# Designing a minibinder against a Bacteroidota thioredoxin

A tryptophan sits directly ahead of the Cys-Gly-Pro-Cys motif that thioredoxins use for disulfide exchange. Its broad ring was the landmark of the site on our target, a thioredoxin from Bacteroidota, which was approached with a helical minibinder of 64 residues.

Target sequence: MKKIQTLLVYSFLLFAFASTAYSQNVKLLTVDQLYERVNKGKDSTYVVNFWATWCGPCVKELPHFEKLQSEYKTEKLAVLLVSVDFKSKLNSAVIPFVKRKKMKNEVFLLNESSPQEYIDRIDPSWSGSIPATIFIKGDKRKFIETELTYDQLLTEYKKL

Starting binder: DERRRDRFRRILEKFAKKFKENGGNEDFLDLLKAYVDKESDEDVEERLWRLMNEYYYQIKAKAQ

Backbone model:
């Protein structure tokens, strides 16, 4: 009987460790690395959403991006969810948020020191307000600086 | 350095346009610009950027 109880405890601990490893999949991403990713997939569509854990409107729209990726999984589509939370908040805010929301899509934290280092490099017209979304396919590009409904998000995806 | 401040001033000007279009107070924007010119460092600018977004959400919600 002790051997069976010991095996159950080890199985439980292994399961718990697997859950912890999942929560460490938020990758750091520079603006240069973002554009390297997009440039590799010229025949793919990229939907890049900039959000933060403290942004109420951003958090409200996140399910729409996950729905888009799920419903169009057979198309050449990559939805990239890029947090602009401070890098120092990776472990205290971003990772716990991603785990709590069970986010399955590609999630990044922007690896730039400050908004001044990236806002103009992402789009010269960007005021720095979030949520903001880039739609990219090959040479086609559109930047939208407002919260989107699912229907609005889908409409913009289909226009590419 | 001065290039960093110039980039942040440009961001404030773009935000100011969007803020005014949604009924924001111009005196608040003038205070933000003066503050950046005098006191801005990288940490202060990050906190101001978050504050600008949070205040913008309040303004936008009232306009609806």
């Amino acid at each position: 009987m002790k051997k069976i109880q010991t095996l159950l405890v080890y199985s439980f601990l292994l399961f718990a460790f697997a859950s912890t490893a999942y929560s460490q999949n938020v990758k750091l991403l520079t603006v240069d690395q973002l554009y390297e990713r997009v440039n590799k997939g010229k025949d793919s569509t990229y939907v890049v959403n900039f959000w933060a854990t403290w942004c109420g409107p951003c958090v409200k729209e996140l399910p729409h991006f996950e729905k888009l990726q799920s419903e169009y999984k057979t198309e050449k589509l990559a939805v990239l969810l890029v947090s602009v939370d401070f890098k120092s908040k990776l472990n205290s805010a971003v990772i716990p948020f991603v785990k709590r929301k069970k986010m399955k899509n590609e999630v990044f934290l922007l690896n730039e020191s400050s908004p001044q280092e990236y806002i103009d490099r992402i789009d010269p017209s960007w005021s720095g307000s979030i949520p903001a979304t880039i739609f990219i396919k090959g040479d086609k590009r559109k930047f939208i600086e407002t919260e989107l409904t699912y229907d609005q998000l889908l409409t913009e995806y289909k226009k590419l | 350095d001065e290039r960093r401040r110039d980039r942040f001033r440009r961001i404030l000007e773009k935000f100011a346009k969007k803020f005014k279009e949604n009924g924001g107070n111009e005196d608040f924007l003038d205070l933000l610009k003066a503050y950046v010119d005098k006191e801005s460092d990288e940490d202060v600018e990050e906190r101001l950027w978050r504050l600008m977004n949070e205040y913008y959400y309040q303004i936008k919600a009232k306009a609806q």

Nothing was measured: the structures were computed, and the effect of each swap was inferred from the predicted interface.

At the start, the binder's helix 3 lay against the target's tryptophan, W54, and the loops around F86 and G128. Its helix 1 ran along the target's Q116 to S127. Each mutant was made from, and compared with, the best design so far, called the template. Swapped residues always belong to the binder, and the residues they touch belong to the target.

## 1. R50→P

R50, in helix 3, packed against the target's W54. Proline here was predicted to be harmful, and the template was kept. The mutant could not be placed reliably on the target, probably because proline lacks a backbone NH and disrupts a helix.

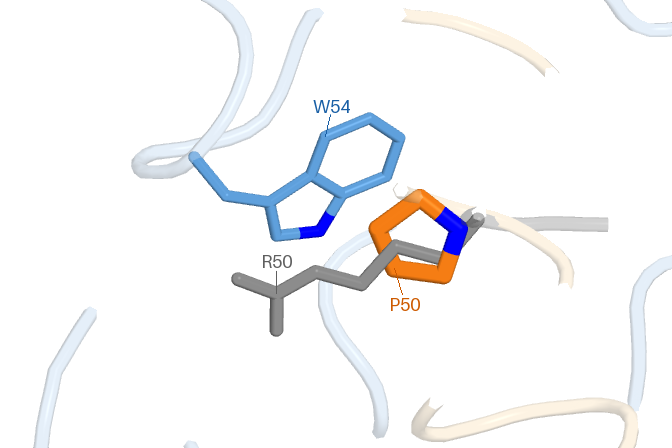
R50→P beside target W54, with the old side chain gray, the new one orange and the target's residues blue. In every panel, a dashed line is a polar contact in that particular model; the text follows the consensus of the predictions, so the two can differ.

## 2. F15→H and R50→V

F15, in helix 1, only grazed the target's S127, while R50 leaned on W54. The pair was predicted to be harmless but no improvement, so the template stood. H15 made no steady contact, and V50 still packed on W54, suggesting that this contact did not require arginine.

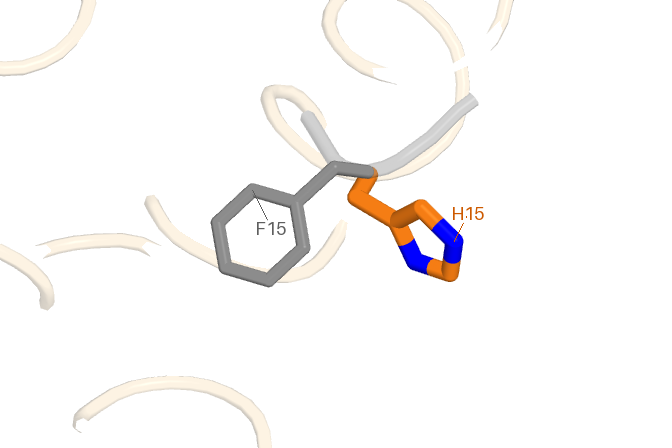
F15→H, with no target residue close enough to be drawn.

## 3. Y57→F

Y57, late in helix 3, packed on the target's C55 and P57 and hydrogen-bonded to the backbone of I130. The mutant was predicted to bind more tightly and became the template. F57 gave up the hydrogen bond but packed on W54 and I130 as well as C55 and P57. This largely nonpolar patch apparently suited a ring without a hydroxyl.

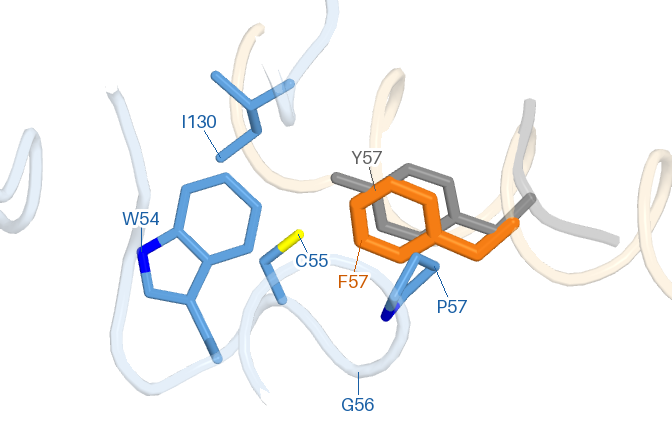
Y57→F among target W54, C55, G56, P57 and I130.

## 4. E42→I and E46→D

Both residues lay early in helix 3. E42 hydrogen-bonded to the target's S113 and S114, and E46 packed on F86, S114 and P115. Together the swaps were predicted to boost binding, and both were carried forward. I42 packed on S114, while the shorter D46 stayed on F86 and hydrogen-bonded to S114. Removing a charge or repositioning the serine's partner may have helped, but the two effects could not be separated.

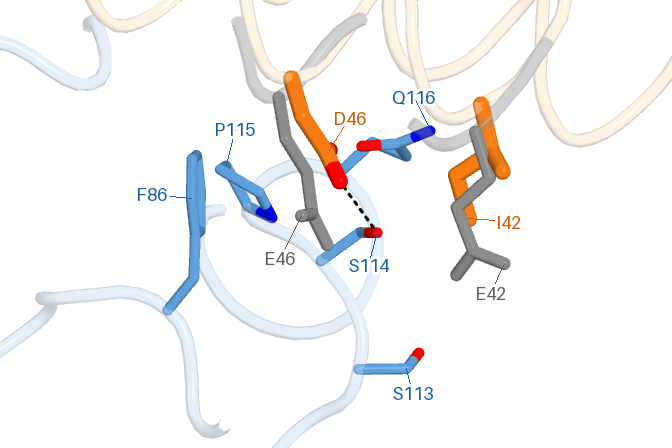
E42→I and E46→D near target F86, S113, S114 and P115.

## 5. W49→L and N53→L

In the middle of helix 3, W49 packed on the target's W54, V84, F86 and P115 and hydrogen-bonded to the G128 backbone. N53 touched W54 and bonded to the backbone of G128 and I130. Predicted binding was greatly diminished, and the template was retained. No dependable binding mode emerged. Leucine can neither make those hydrogen bonds nor cover as much surface as tryptophan, so either swap could have been responsible.

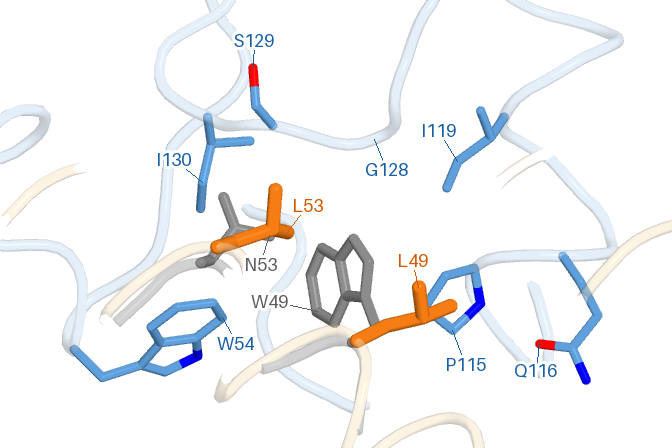
W49→L and N53→L near target W54, P115, G128 and I130.

## 6. K14→R, D46→Q and W49→Y

K14, in helix 1, formed a salt bridge with the target's D120, bonded to the backbone of P124 and W126, and packed on W126 and S127. D46 touched F86 and S114, and W49 lay among W54, V84, F86 and P115. The combination was predicted to be helpful, and all three swaps entered the template.

R14 kept the lysine's contacts and added S125. Q46 stayed on F86 and bonded to the S113 backbone. Y49 preserved the G128 hydrogen bond and left F86 but reached I119. Each swap retained useful chemistry while plausibly refining the fit, though none could be credited alone.

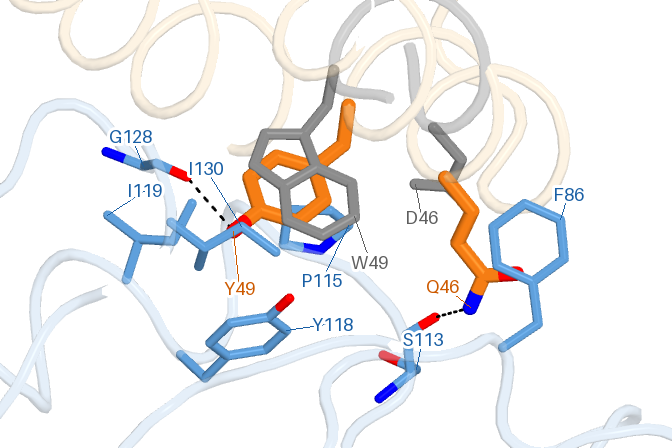
W49→Y and D46→Q near target F86, S113, P115, I119 and G128.

## 7. R4→Y

R4, near the start of helix 1, packed on the target's Q116. With tyrosine, the binder was predicted to bind more weakly, and the swap was dropped. Y4 still touched Q116, and the binder's E45 even gained contacts with P115 and Q116, so the contacts did not explain the decline.

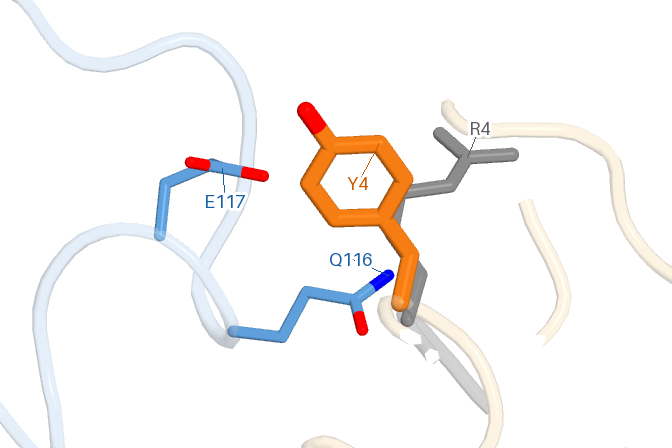
R4→Y beside target Q116 and E117.

## 8. Y56→L

Y56, in helix 3, rested on the target's S129. Leucine was predicted to make little difference, leaving the template unchanged. L56 scarcely reached S129, which suggested that this packing contributed little.

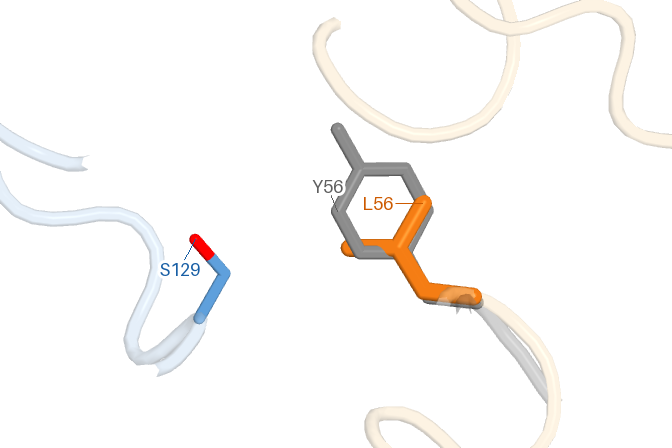
Y56→L beside target S129.

## 9. R4→L and N53→I

R4 packed on the target's Q116, and N53 touched W54 while bonding to the backbone of G128 and I130. This mutant was predicted to bind far more weakly and was set aside. L4 packed on Q116 and E117, and I53 on W54 and S129, but the hydrogen bonds from position 53 were gone. Leaving those backbone groups without a partner was a likely cost, although the swap at position 4 may have contributed.

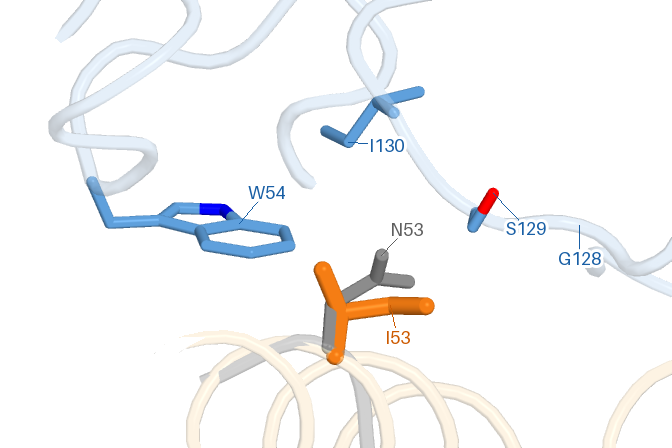
N53→I among target W54, G128, S129 and I130.

## 10. D6→E and R50→E

D6, in helix 1, had no steady target contact, and R50 packed on W54. The swaps were predicted to be harmless, with no gain to carry forward. E6 stayed off the target and E50 still lay against W54. Since the charge was reversed, that contact probably relied on the side chain's carbon stem.

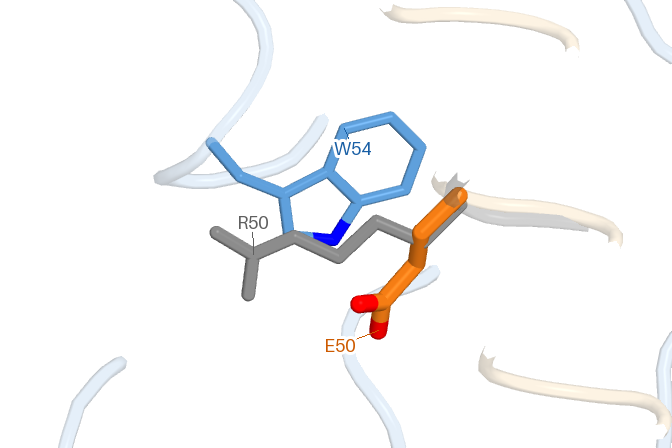
R50→E beside target W54.

## 11. R4→K, I42→D and R47→A

R4 packed on the target's Q116. In helix 3, I42 brushed S113 and S114, and R47 packed on F86. The trio was predicted to diminish binding, so the template remained. K4 still met Q116 and D42 packed on both serines, but A47 lost F86, and the binder's Q46 lost its bond to S113. The contacts did not single out a cause.

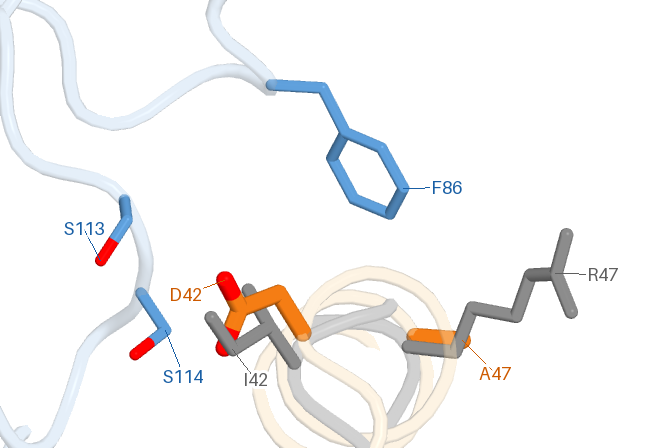
I42→D and R47→A near target F86, S113 and S114.

## 12. R50→K

R50 again started against the target's W54. Predicted binding was essentially unchanged with lysine, and the template kept its arginine. K50 packed on the same ring, as expected of another long, flexible side chain.

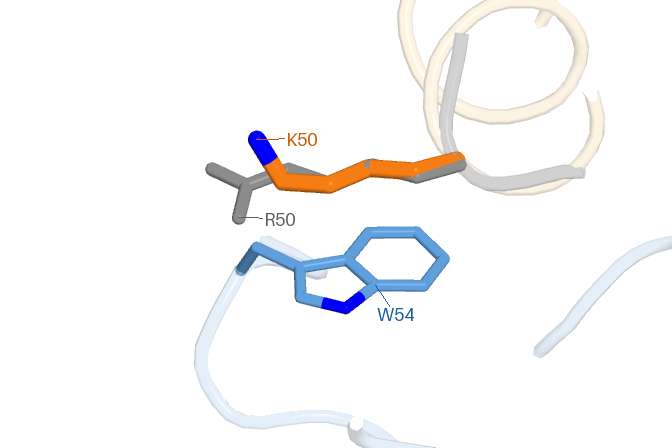
R50→K beside target W54.

## 13. K18→F, I42→V and R50→N

K18, in helix 1, packed on the target's S129 and E145 and bonded to the E145 backbone. I42 lightly touched S113 and S114, and R50 lay on W54. These swaps were predicted to be very harmful and were discarded. The mutant found no convincing position on the target. Phenylalanine could not replace the lysine's polar contact, and valine and asparagine both favor helices less than the residues they replaced, so several causes were possible.

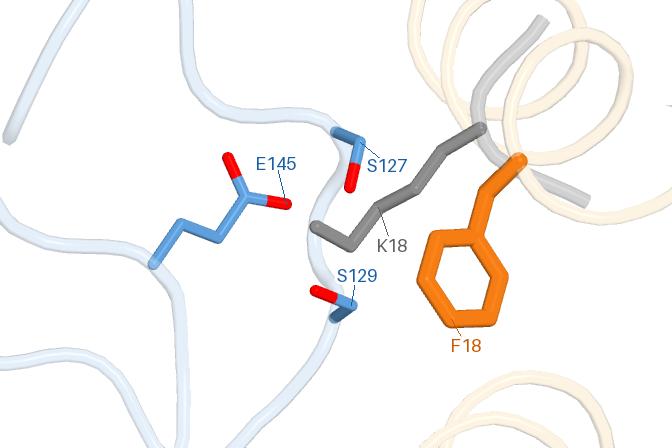
K18→F near target S127, S129 and E145.

## 14. E26→Q, I42→D and R50→E

E26, in helix 2, had no steady target contact, I42 skimmed S113 and S114, and R50 packed on W54. The mutant was predicted to bind more tightly and took over as the template.

Q26 remained off the target, D42 packed on F86 and both serines, and E50 added a hydrogen bond to W54, whose ring NH suits a carboxylate. The binder's K18 also gained a salt bridge to E145. D42 and E50 had each appeared earlier without a gain, so the benefit may have depended on the combination.

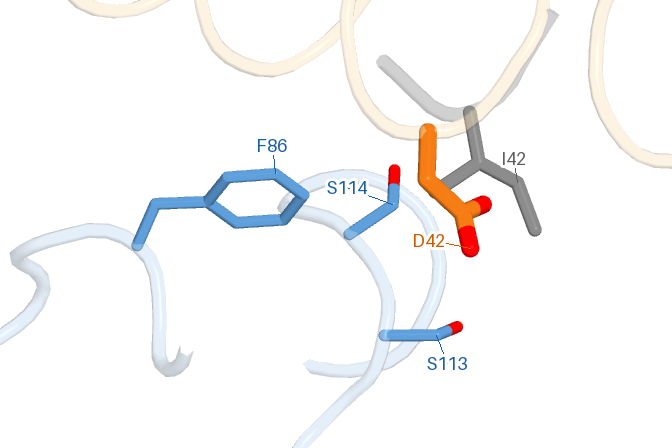
I42→D near target F86, S113 and S114.

## 15. K18→L and K38→E

K18 packed on the target's S129 and formed the salt bridge with E145, while K38, in a loop, made no steady contact. The pair was predicted to diminish binding sharply and was not kept. Neither new residue engaged the target, and the binder's R4 and R7 lost contacts with Q116 and E117. Losing the salt bridge may have loosened helix 1, though the charge reversal at position 38 could also have mattered.

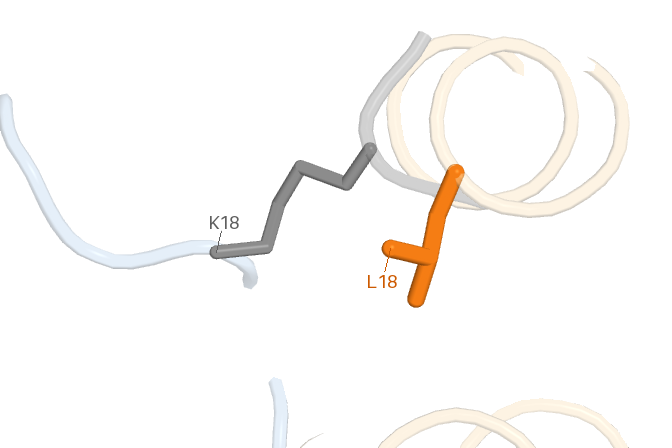
K18→L, with no target residue close enough to be drawn.

## 16. E45→A

E45, in helix 3, hydrogen-bonded to the target's S114 and Q116 and packed on Q116. Alanine was predicted to be severely harmful, and the template stayed. The binder shifted, bringing A45 onto F86 and breaking contacts of its R4 and R7 with Q116. The glutamate's hydrogen bonds, which a methyl group cannot make, probably held this end in register.

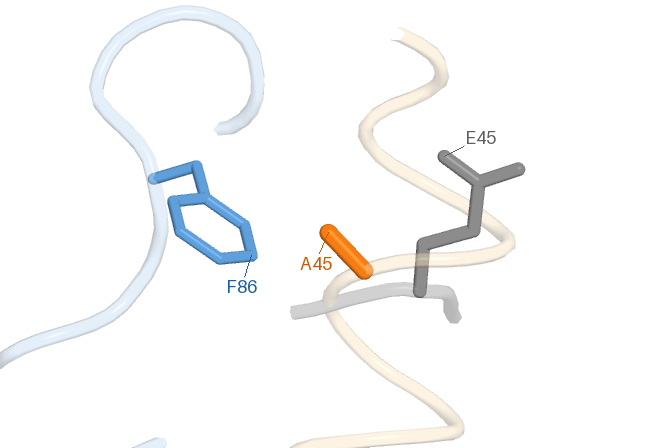
E45→A with target F86.

## 17. M52→N

M52, in helix 3, made only glancing contact with the target's S127. Much weaker binding was predicted for the mutant, so methionine was retained. The complex no longer had a well-defined arrangement. So faint a contact could hardly explain this; perhaps methionine supported the binder's own helix packing, which a short, polar asparagine could not.

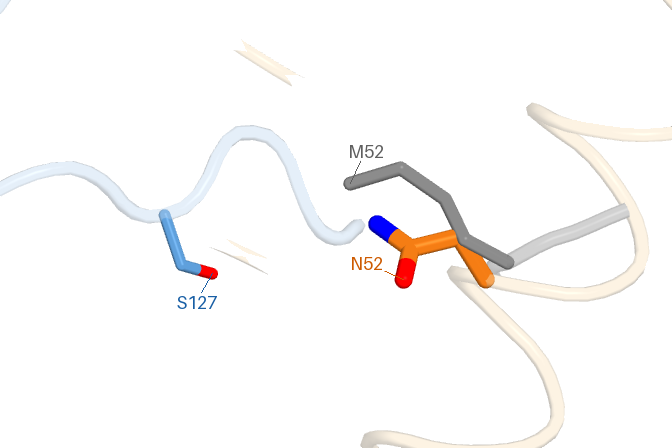
M52→N beside target S127.

## 18. R4→K, I11→L and E45→A

In helix 1, R4 packed on the target's Q116, and I11 on Q116 and I119. E45 bonded to S114 and Q116. The set was predicted to be strongly harmful, and none of it was adopted. The binder moved, K4 and L11 lost touch with the target, and A45 met F86. E45→A had caused a large decline alone, so little could be learned about the other swaps.

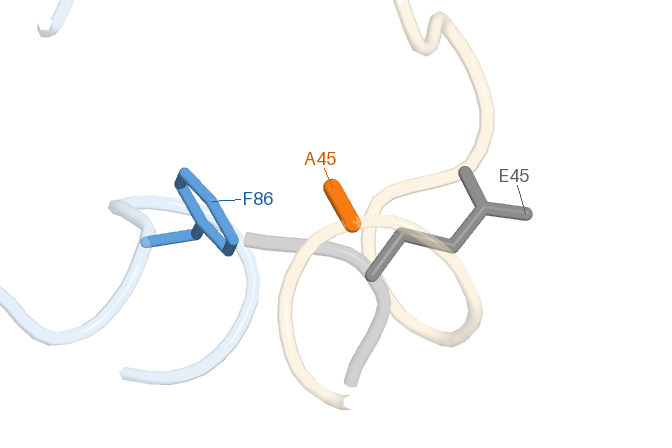
E45→A with target F86.

## 19. I11→L, F15→T and E45→T

I11 lay on the target's Q116 and I119, F15 just reached S127, and E45 bonded to S114 and Q116. This mutant was predicted to bind much more weakly, and the template held. L11 and T15 made no steady contact, and T45 packed on F86. Threonine may have been too short to replace the glutamate's bonds, although the helix 1 swaps could have shared the blame.

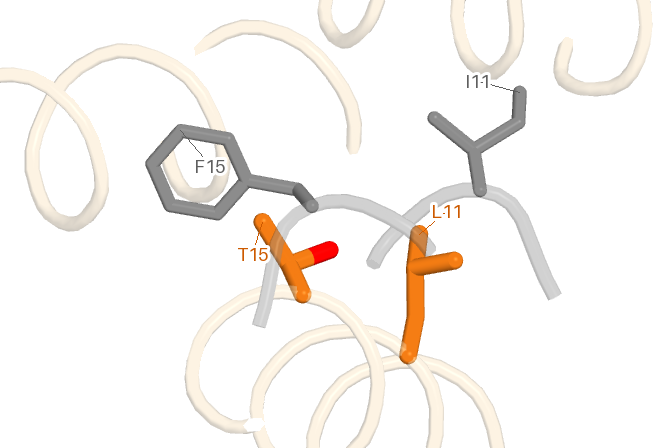
I11→L and F15→T, with no target residue close enough to be drawn.

## What this target wants from a binder

The best design was mutant 14, carrying K14→R, E26→Q, E42→D, E46→Q, W49→Y, R50→E and Y57→F. It had a confidently modelled interface and was predicted to bind far more tightly than the start.

Final binder: DERRRDRFRRILERFAKKFKENGGNQDFLDLLKAYVDKESDDDVEQRLYELMNEYYFQIKAKAQ

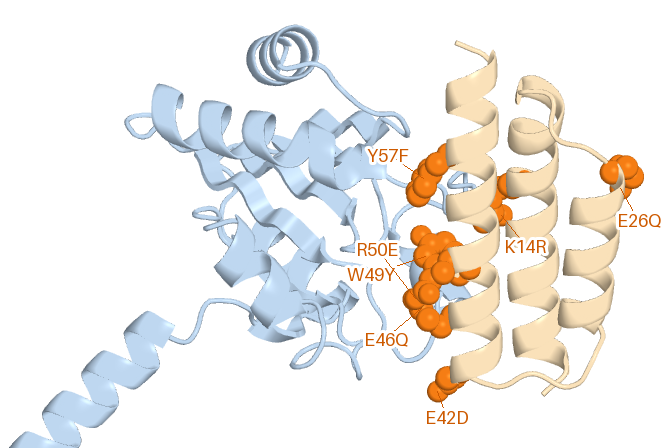
The whole final complex, with the target pale blue, the binder pale orange and the side chains that differ from the start as orange spheres.

On the binder's helix 3, the predictions favored nonpolar rings combined with well-placed polar groups. Phenylalanine at 57 suited the target's W54, C55, P57 and I130. An aromatic hydrogen-bond donor at 49 and asparagine at 53 met the backbone around G128, while glutamate at 45 held S114 and Q116. Of these, positions 45 and 57 were tested by single swaps.

On helix 1, the favored design set positive side chains against the target's acids: R7 with E117, R14 with D120 and K18 with E145. Its I11 packed on Q116 and I119. Binder positions 50 and 56 were more forgiving, and the preference at 42 depended on context.

The predictions argued against proline at 50, tyrosine at 4, asparagine at 52 and short side chains at 45. Nonpolar replacements at 18 and 53 also fared poorly, though always alongside other swaps.